# Shaping a minibinder against an inhibitor-like plant protein

Our starting design is a 94-residue minibinder that lays its first helix across the target and runs a strand along one of the target's loops. The target is a protein from lamiids annotated as "Ase inhibitor-like", possibly a single domain of it. Every structure here is modeled, so each effect on binding is a prediction and not a measurement.

Here is the target: MSLRIPYPPCVSGLSSDGDICGTGYKSVWPNTLGMDGKQAKEIIEKDNPLVTGVIISPGFYVSHDFCCNRVWVFVDKHHKVSVVPKVG

And here is the starting binder: HIRIELNGIRSVEEVQERVYDFKVDLDEKDERLLDLFYDILEEREVMIVPYLSKKSGLYVLEVRPRDPNRPLDLSREEERILREVLRRFKEFVQ

A model of the two together, with the target as the first chain:
Amino acid sequence: MSLRIPYPPCVSGLSSDGDICGTGYKSVWPNTLGMDGKQAKEIIEKDNPLVTGVIISPGFYVSHDFCCNRVWVFVDKHHKVSVVPKVG
Amino acid sequence: HIRIELNGIRSVEEVQERVYDFKVDLDEKDERLLDLFYDILEEREVMIVPYLSKKSGLYVLEVRPRDPNRPLDLSREEERILREVLRRFKEFVQ
């Protein structure tokens, strides 16, 4: 079976606080706040072809590393984006 | 220790996809249980930590306090609820 892996490994930046990904693509999505999580993920991945949006359910810990190829999409219990998504 | 090991999961991102489907399924079957689960996470400031166990090679979901310096201070009933939801999730994923 040939599977595409939708969750690429982390491409780390220089530090946990500040990373210079330097891609030229969009890196923050304030306009997705309150949007359905799946819809937000689609917009994010369309706007930046180098990232994978990862929807995070309430109560889950996420790593505190910084990844140039990742956007955490935090959602509330109604599956609405609750924190402005950004690369990291 | 409140934790489960998951077979057939290949990444933290995959855990989150299965969590989404599971919460929809659980809400249809037992909405009250899901509400209690969320209440416990918020009121007791605990979180679900997904990680890859190097010992077993399996992904794990473990309940931890958000403040690592505080003990996990759950009542017996709260612990039962968290364990039941995690048990159901494990069955759902297999």
């Amino acid at each position: 079976m040939s599977l595409r892996i939708p969750y690429p490994p982390c491409v780390s930046g220089l530090s946990s606080d500040g990373d210079i990904c330097g891609t030229g693509y969009k890196s923050v999505w304030p306009n997705t706040l309150g949007m359905d999580g799946k819809q937000a993920k689609e917009i994010i991945e369309k706007d930046n072809p180098l990232v994978t949006g990862v929807i995070i359910s309430p109560g889950f810990y996420v790593s505190h590393d910084f990844c140039c190829n990742r956007v955490w999409v935090f959602v509330d219990k109604h599956h609405k984006v609750s924190v402005v998504p950004k690369v990291g | 220790h409140i934790r489960i090991e998951l077979n057939g999961i290949r990444s933290v991102e995959e855990v989150q996809e299965r969590v989404y489907d599971f919460k929809v399924d659980l809400d249809e079957k037992d909405e009250r249980l899901l509400d209690l689960f969320y209440d416990i996470l918020e009121e007791r400031e605990v979180m679900i930590v997904p990680y890859l166990s190097k010992k077993s090679g399996l992904y794990v979901l473990e309940v931890r306090p958000r403040d690592p310096n505080r003990p996990l201070d759950l009542s017996r009933e709260e612990e039962r609820i968290l364990r039941e939801v995690l048990r159901r999730f494990k069955e759902f994923v297999q």

On the binder's first helix, E13 meets target V54, Q16 lies against I55, I56 and F60, and Y20 reaches K38 and H79. On its second strand, I48 forms backbone hydrogen bonds with target G59 and Y61. Binder V19, I48, P50 and L61 gather around target F60. We compare each mutant with the reference, the best design so far.

## V15L/E78D

Binder V15, in the first helix, just grazes target F60, while E78, in the third, has no lasting contact. Predicted affinity for V15L/E78D goes up sharply, and this becomes the reference.

Neither new residue holds a steady contact, so direct interactions don't explain the gain. Binder Y20 picks up target G37 and V75, and binder K23 picks up S57. The helix may sit better, but we cannot credit either substitution alone.

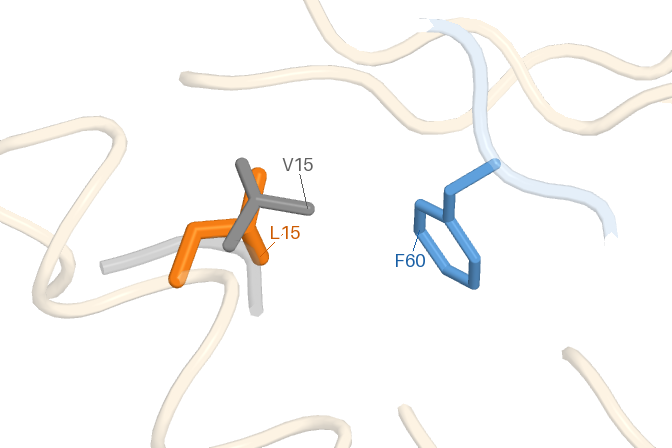
V15L near target F60, with the old side chain gray, the new one orange and target residues blue. Here and below, any dashes link polar atoms that lie close in one sampled model; the text counts only contacts that most of the models share.

## D21N/I48L

Binder D21, in the first helix, forms a salt bridge with target K38, and I48 pairs with the target backbone while touching F60. D21N/I48L is likely a much poorer binder than the reference.

L48 keeps the same contacts, but neutral N21 only brushes K38. The lost salt bridge is a plausible cost, though leucine's different branching could also matter.

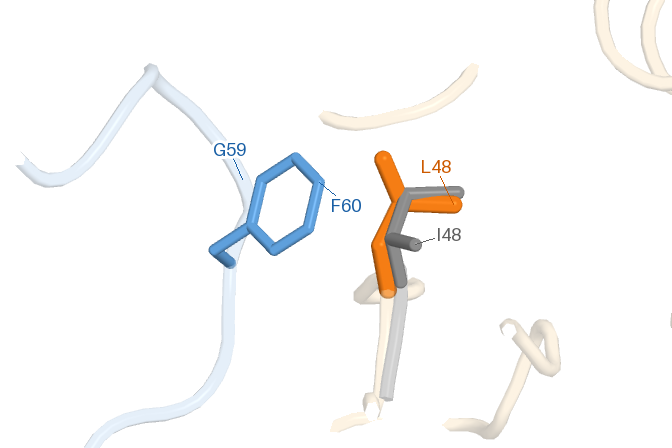
I48L beside target G59 and F60.

## Q16Y

Binder Q16 rests on a hydrophobic patch of target V54, I56 and F60. Against the reference, Q16Y shows essentially no change in predicted affinity, and we leave it behind.

Tyrosine covers the same patch and hydrogen-bonds to the backbone of target Y61, while binder P50 loses F60. Gain and loss may cancel.

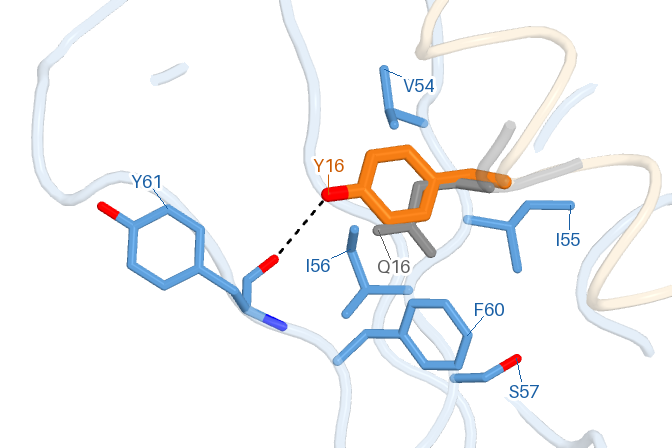
Q16Y among target V54, I56, F60 and Y61.

## E17R

Binder E17, in the first helix, lies against target K38 and forms a salt bridge with it. Once E17R is in the sequence, affinity is expected to be far lower.

Arginine finds no steady partner, the binder shifts, and its E13 loses target T52 and V54. A positive charge facing a lysine probably unsettles the helix.

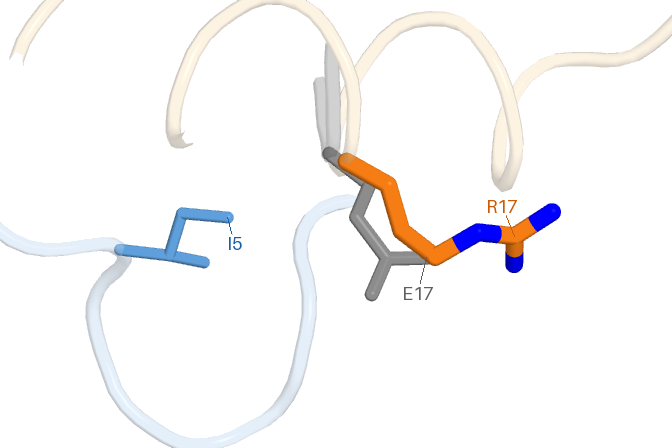
E17R near target I5, with the old binder laid onto the new pose.

## Y20L/M47L

Binder Y20 hydrogen-bonds to target D36 and the G37 backbone, and nestles among G37, K38, I55, V75 and H79. M47, in the second strand, touches target Y61. With Y20L/M47L applied, predicted binding is greatly reduced.

The model cannot place this mutant reliably, so we have no new contacts to read. Leucine lacks tyrosine's reach and hydroxyl, making Y20L a suspect, but M47L may contribute.

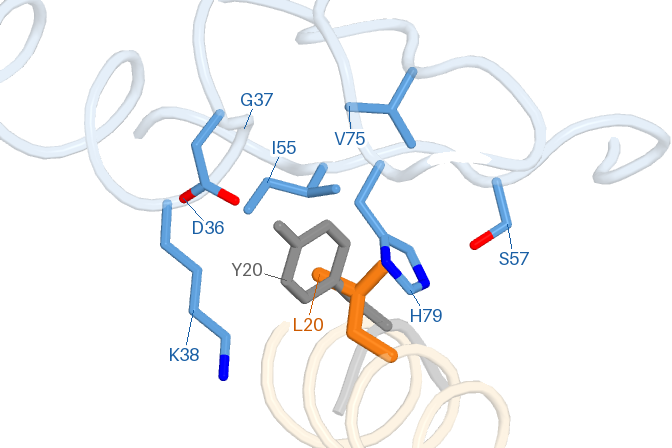
Y20L with target D36, G37, K38, I55, V75 and H79.

## E13I/Y20L

Here the same Y20 substitution joins one at binder E13, which forms a salt bridge with target K41 and touches T52 and V54. Where E13I/Y20L is made, modeled affinity drops.

I13 keeps only V54, and L20 only H79. Both positions give up polar bonds and packing, so either could account for the loss.

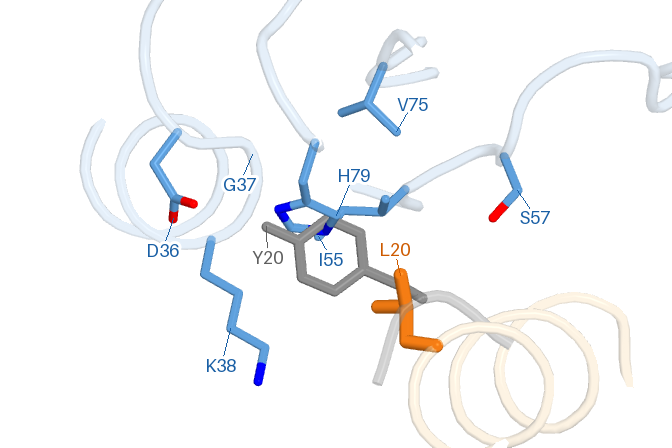
Y20L near target K38, I55, V75 and H79.

## Y38V/L41Y

In the binder's second helix, Y38 leans on target P58 and K77, and L41 skims P58 and G59. Predicted affinity for Y38V/L41Y goes down steeply.

No trustworthy binding arrangement emerges. Valine may be too short to replace the ring, or the new tyrosine may crowd the target loop.

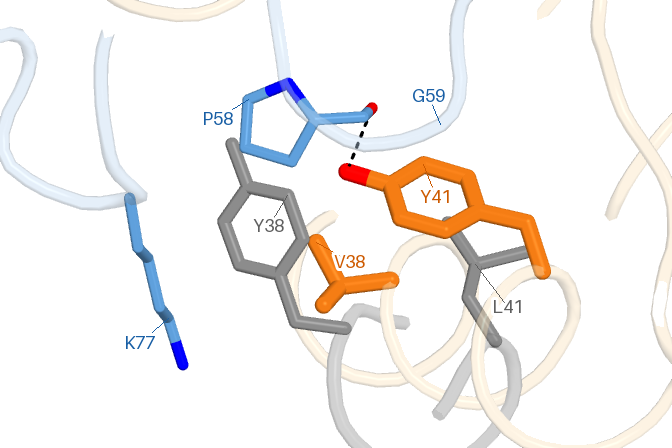
Y38V/L41Y beside target P58, G59 and K77.

## Q16H

We return to binder Q16, on target V54, I56 and F60. Q16H is likely a better binder than the reference, and we carry it forward.

Histidine touches the same residues, so the contacts alone don't explain the gain. Perhaps its compact ring fits more snugly than either flexible glutamine or bulky tyrosine.

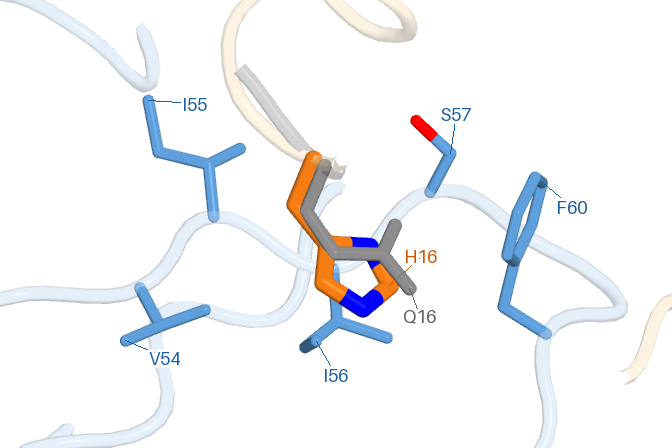
Q16H against target V54, I56 and F60.

## E17Q/Y20W

Binder E17 pairs with target K38, and Y20 lies between G37 and H79, hydrogen-bonded to both backbones and to D36. Compared with the reference, E17Q/Y20W shows about the same predicted affinity, so the reference stands.

Q17 only brushes K38 and K41, and binder D21 also loses its salt bridge. W20 retains tyrosine's packing without its hydrogen bonds. This suggests that a large ring matters most at 20 and that a neutral 17 is tolerable, although the substitutions could offset each other.

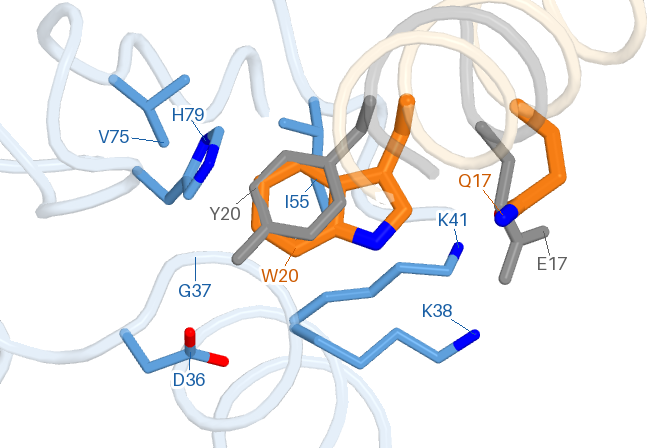
E17Q/Y20W among target G37, K38, K41, I55, V75 and H79.

## V19A/L86F

Binder V19, in the first helix, touches target F60, while L86, in the third, has no regular target partner. Once V19A/L86F is in, expected affinity is about unchanged, and we keep neither.

Alanine still reaches F60, and F86 stays off the interface. A small side chain at 19 seems sufficient, at least in this pairing.

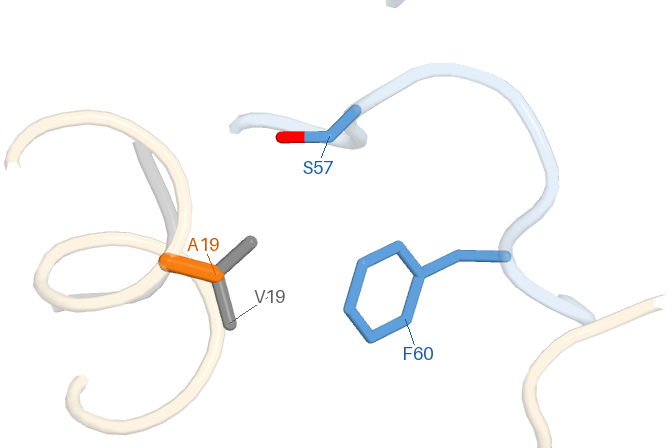
V19A near target S57 and F60.

## D39L

Binder D39 sits in the second helix without a stable target contact. With D39L applied, binding is presumably maintained, and the reference stays.

Leucine finds no partner either, so its hydrophobic surface probably has nothing to bury against.

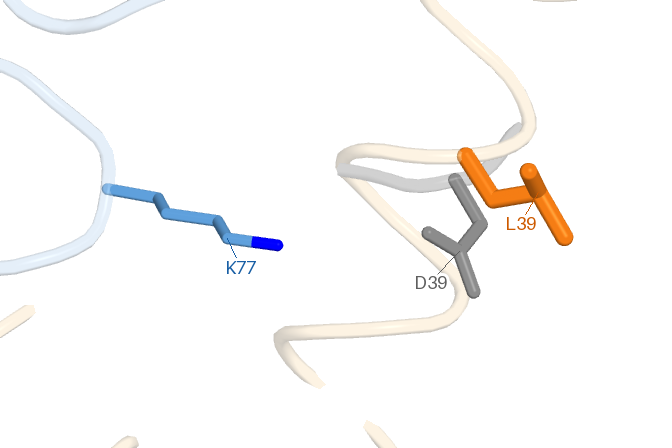
D39L with target K77.

## P50W

Binder P50, in the second strand, sits against target F60. Where P50W is made, computed affinity falls a long way.

Tryptophan hydrogen-bonds to the backbone of target Y61 but gives up F60. Binder E13 also loses V54, and Y20 loses its bond to G37. The large ring probably disturbs the seating of the first helix.

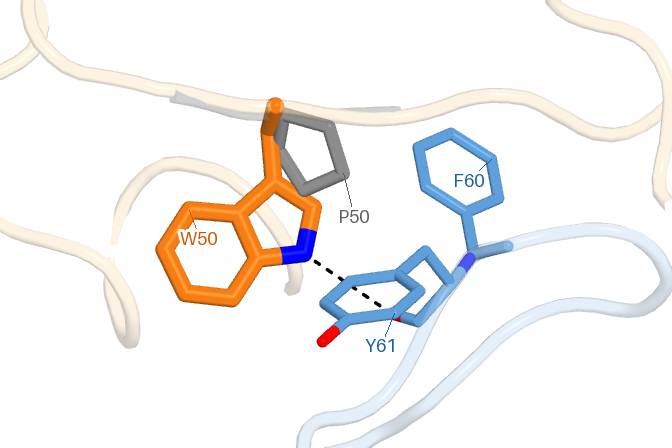
P50W beside target F60 and Y61.

## E13K

Binder E13 pairs with target K41 and lies on T52 and V54. Predicted affinity for E13K goes down heavily.

K13 keeps T52 but brings a positive charge close to K41, and binder E17 loses its salt bridge to K38. Repulsion is the likely cause, echoing E17R one helical turn away.

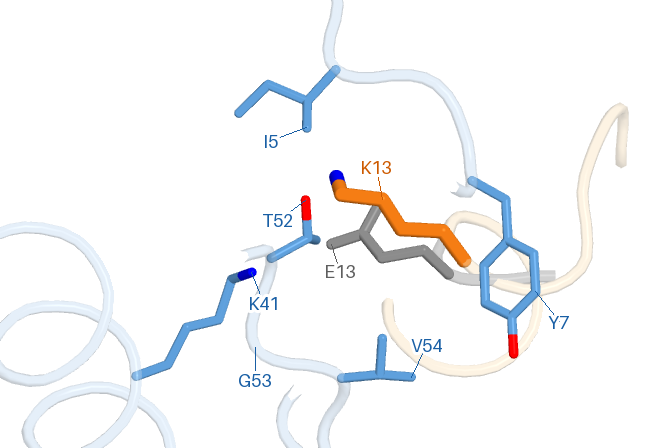
E13K near target K41, T52 and V54.

## H16S

Binder H16 covers target V54, I56 and F60. H16S is likely a poorer binder than the reference.

Serine hydrogen-bonds to the backbone of target I55 but leaves the patch, and binder E17 swings from K38 to K41. Glutamine, tyrosine and histidine all reach that hydrophobic surface, and a small polar group apparently cannot make up for uncovering it.

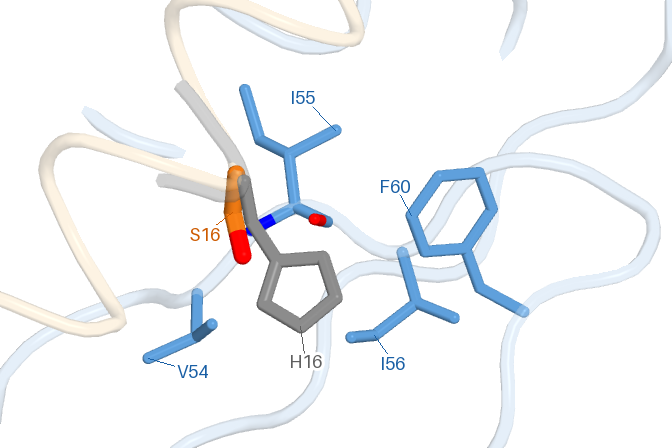
H16S with target V54, I55, I56 and F60.

## K23N

Binder K23, in the first helix, touches target S57 and hydrogen-bonds to the P58 backbone. Relative to the reference, K23N shows a predicted gain in affinity, and it takes over as the reference.

Asparagine hydrogen-bonds to S57, and binder D27 settles against target H79. A shorter, neutral side chain may suit this loop better, and shedding a positive charge near target lysines could help.

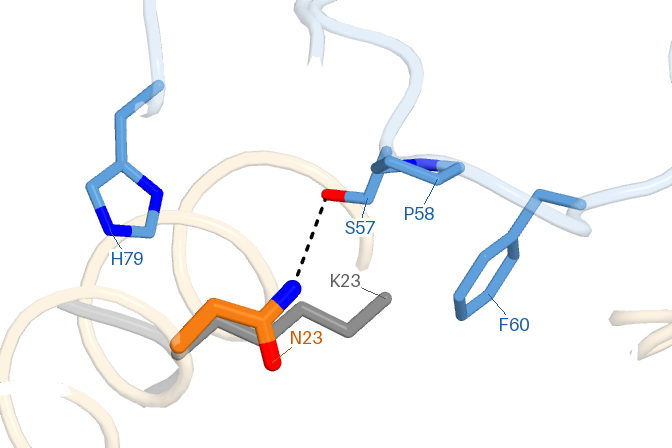
K23N near target S57, P58, F60 and H79.

## V24I

Binder V24, in the first helix, rests against target H79. Once V24I is in the sequence, predicted affinity is much the same, so we keep valine.

Isoleucine makes the same contact, and its extra carbon seems to add nothing useful.

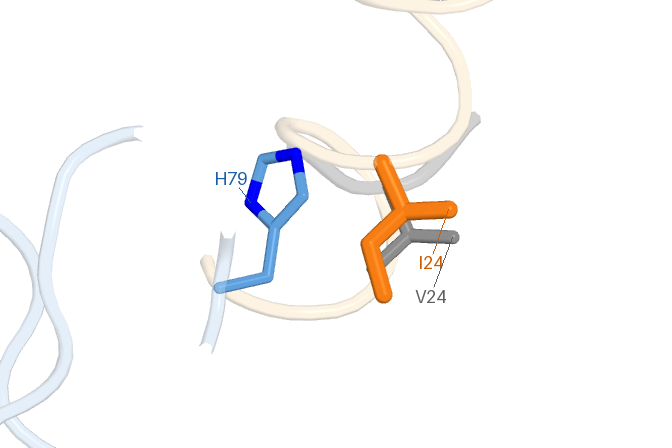
V24I beside target H79.

## What this target wants

The best design carries V15L/Q16H/K23N/E78D. It is predicted to bind far better than the start, with a confidently modeled interface.

Here is its sequence: HIRIELNGIRSVEELHERVYDFNVDLDEKDERLLDLFYDILEEREVMIVPYLSKKSGLYVLEVRPRDPNRPLDLSREDERILREVLRRFKEFVQ

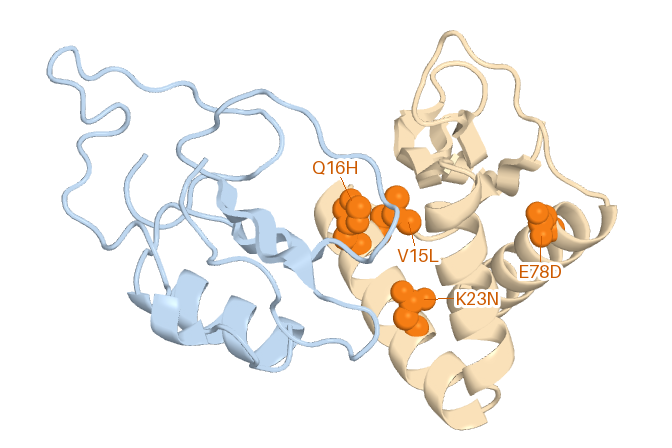
The final complex, with the target pale blue, the binder pale orange and side chains that differ from the start as orange spheres.

The predictions favor a first helix that presents acidic side chains, binder E13, E17 and D21, toward target K41 and K38. Between them, position 16 needs enough bulk to cover target V54, I56 and F60, with histidine the best tried. Position 20 appears to want a large aromatic ring among target G37, K38, I55, V75 and H79, and position 23 does well with a short amide bonded to S57.

Beside that helix, the favored design keeps binder I48 paired with the backbone of target G59 and Y61, compact P50 against F60, and Y38 on P58 and K77. The models argue against positive charge at binder positions 13 and 17, a tiny side chain at 16, tryptophan at 50 and, less certainly, leucine at 20. Extra hydrophobic bulk at 24 or 39 brings no predicted benefit.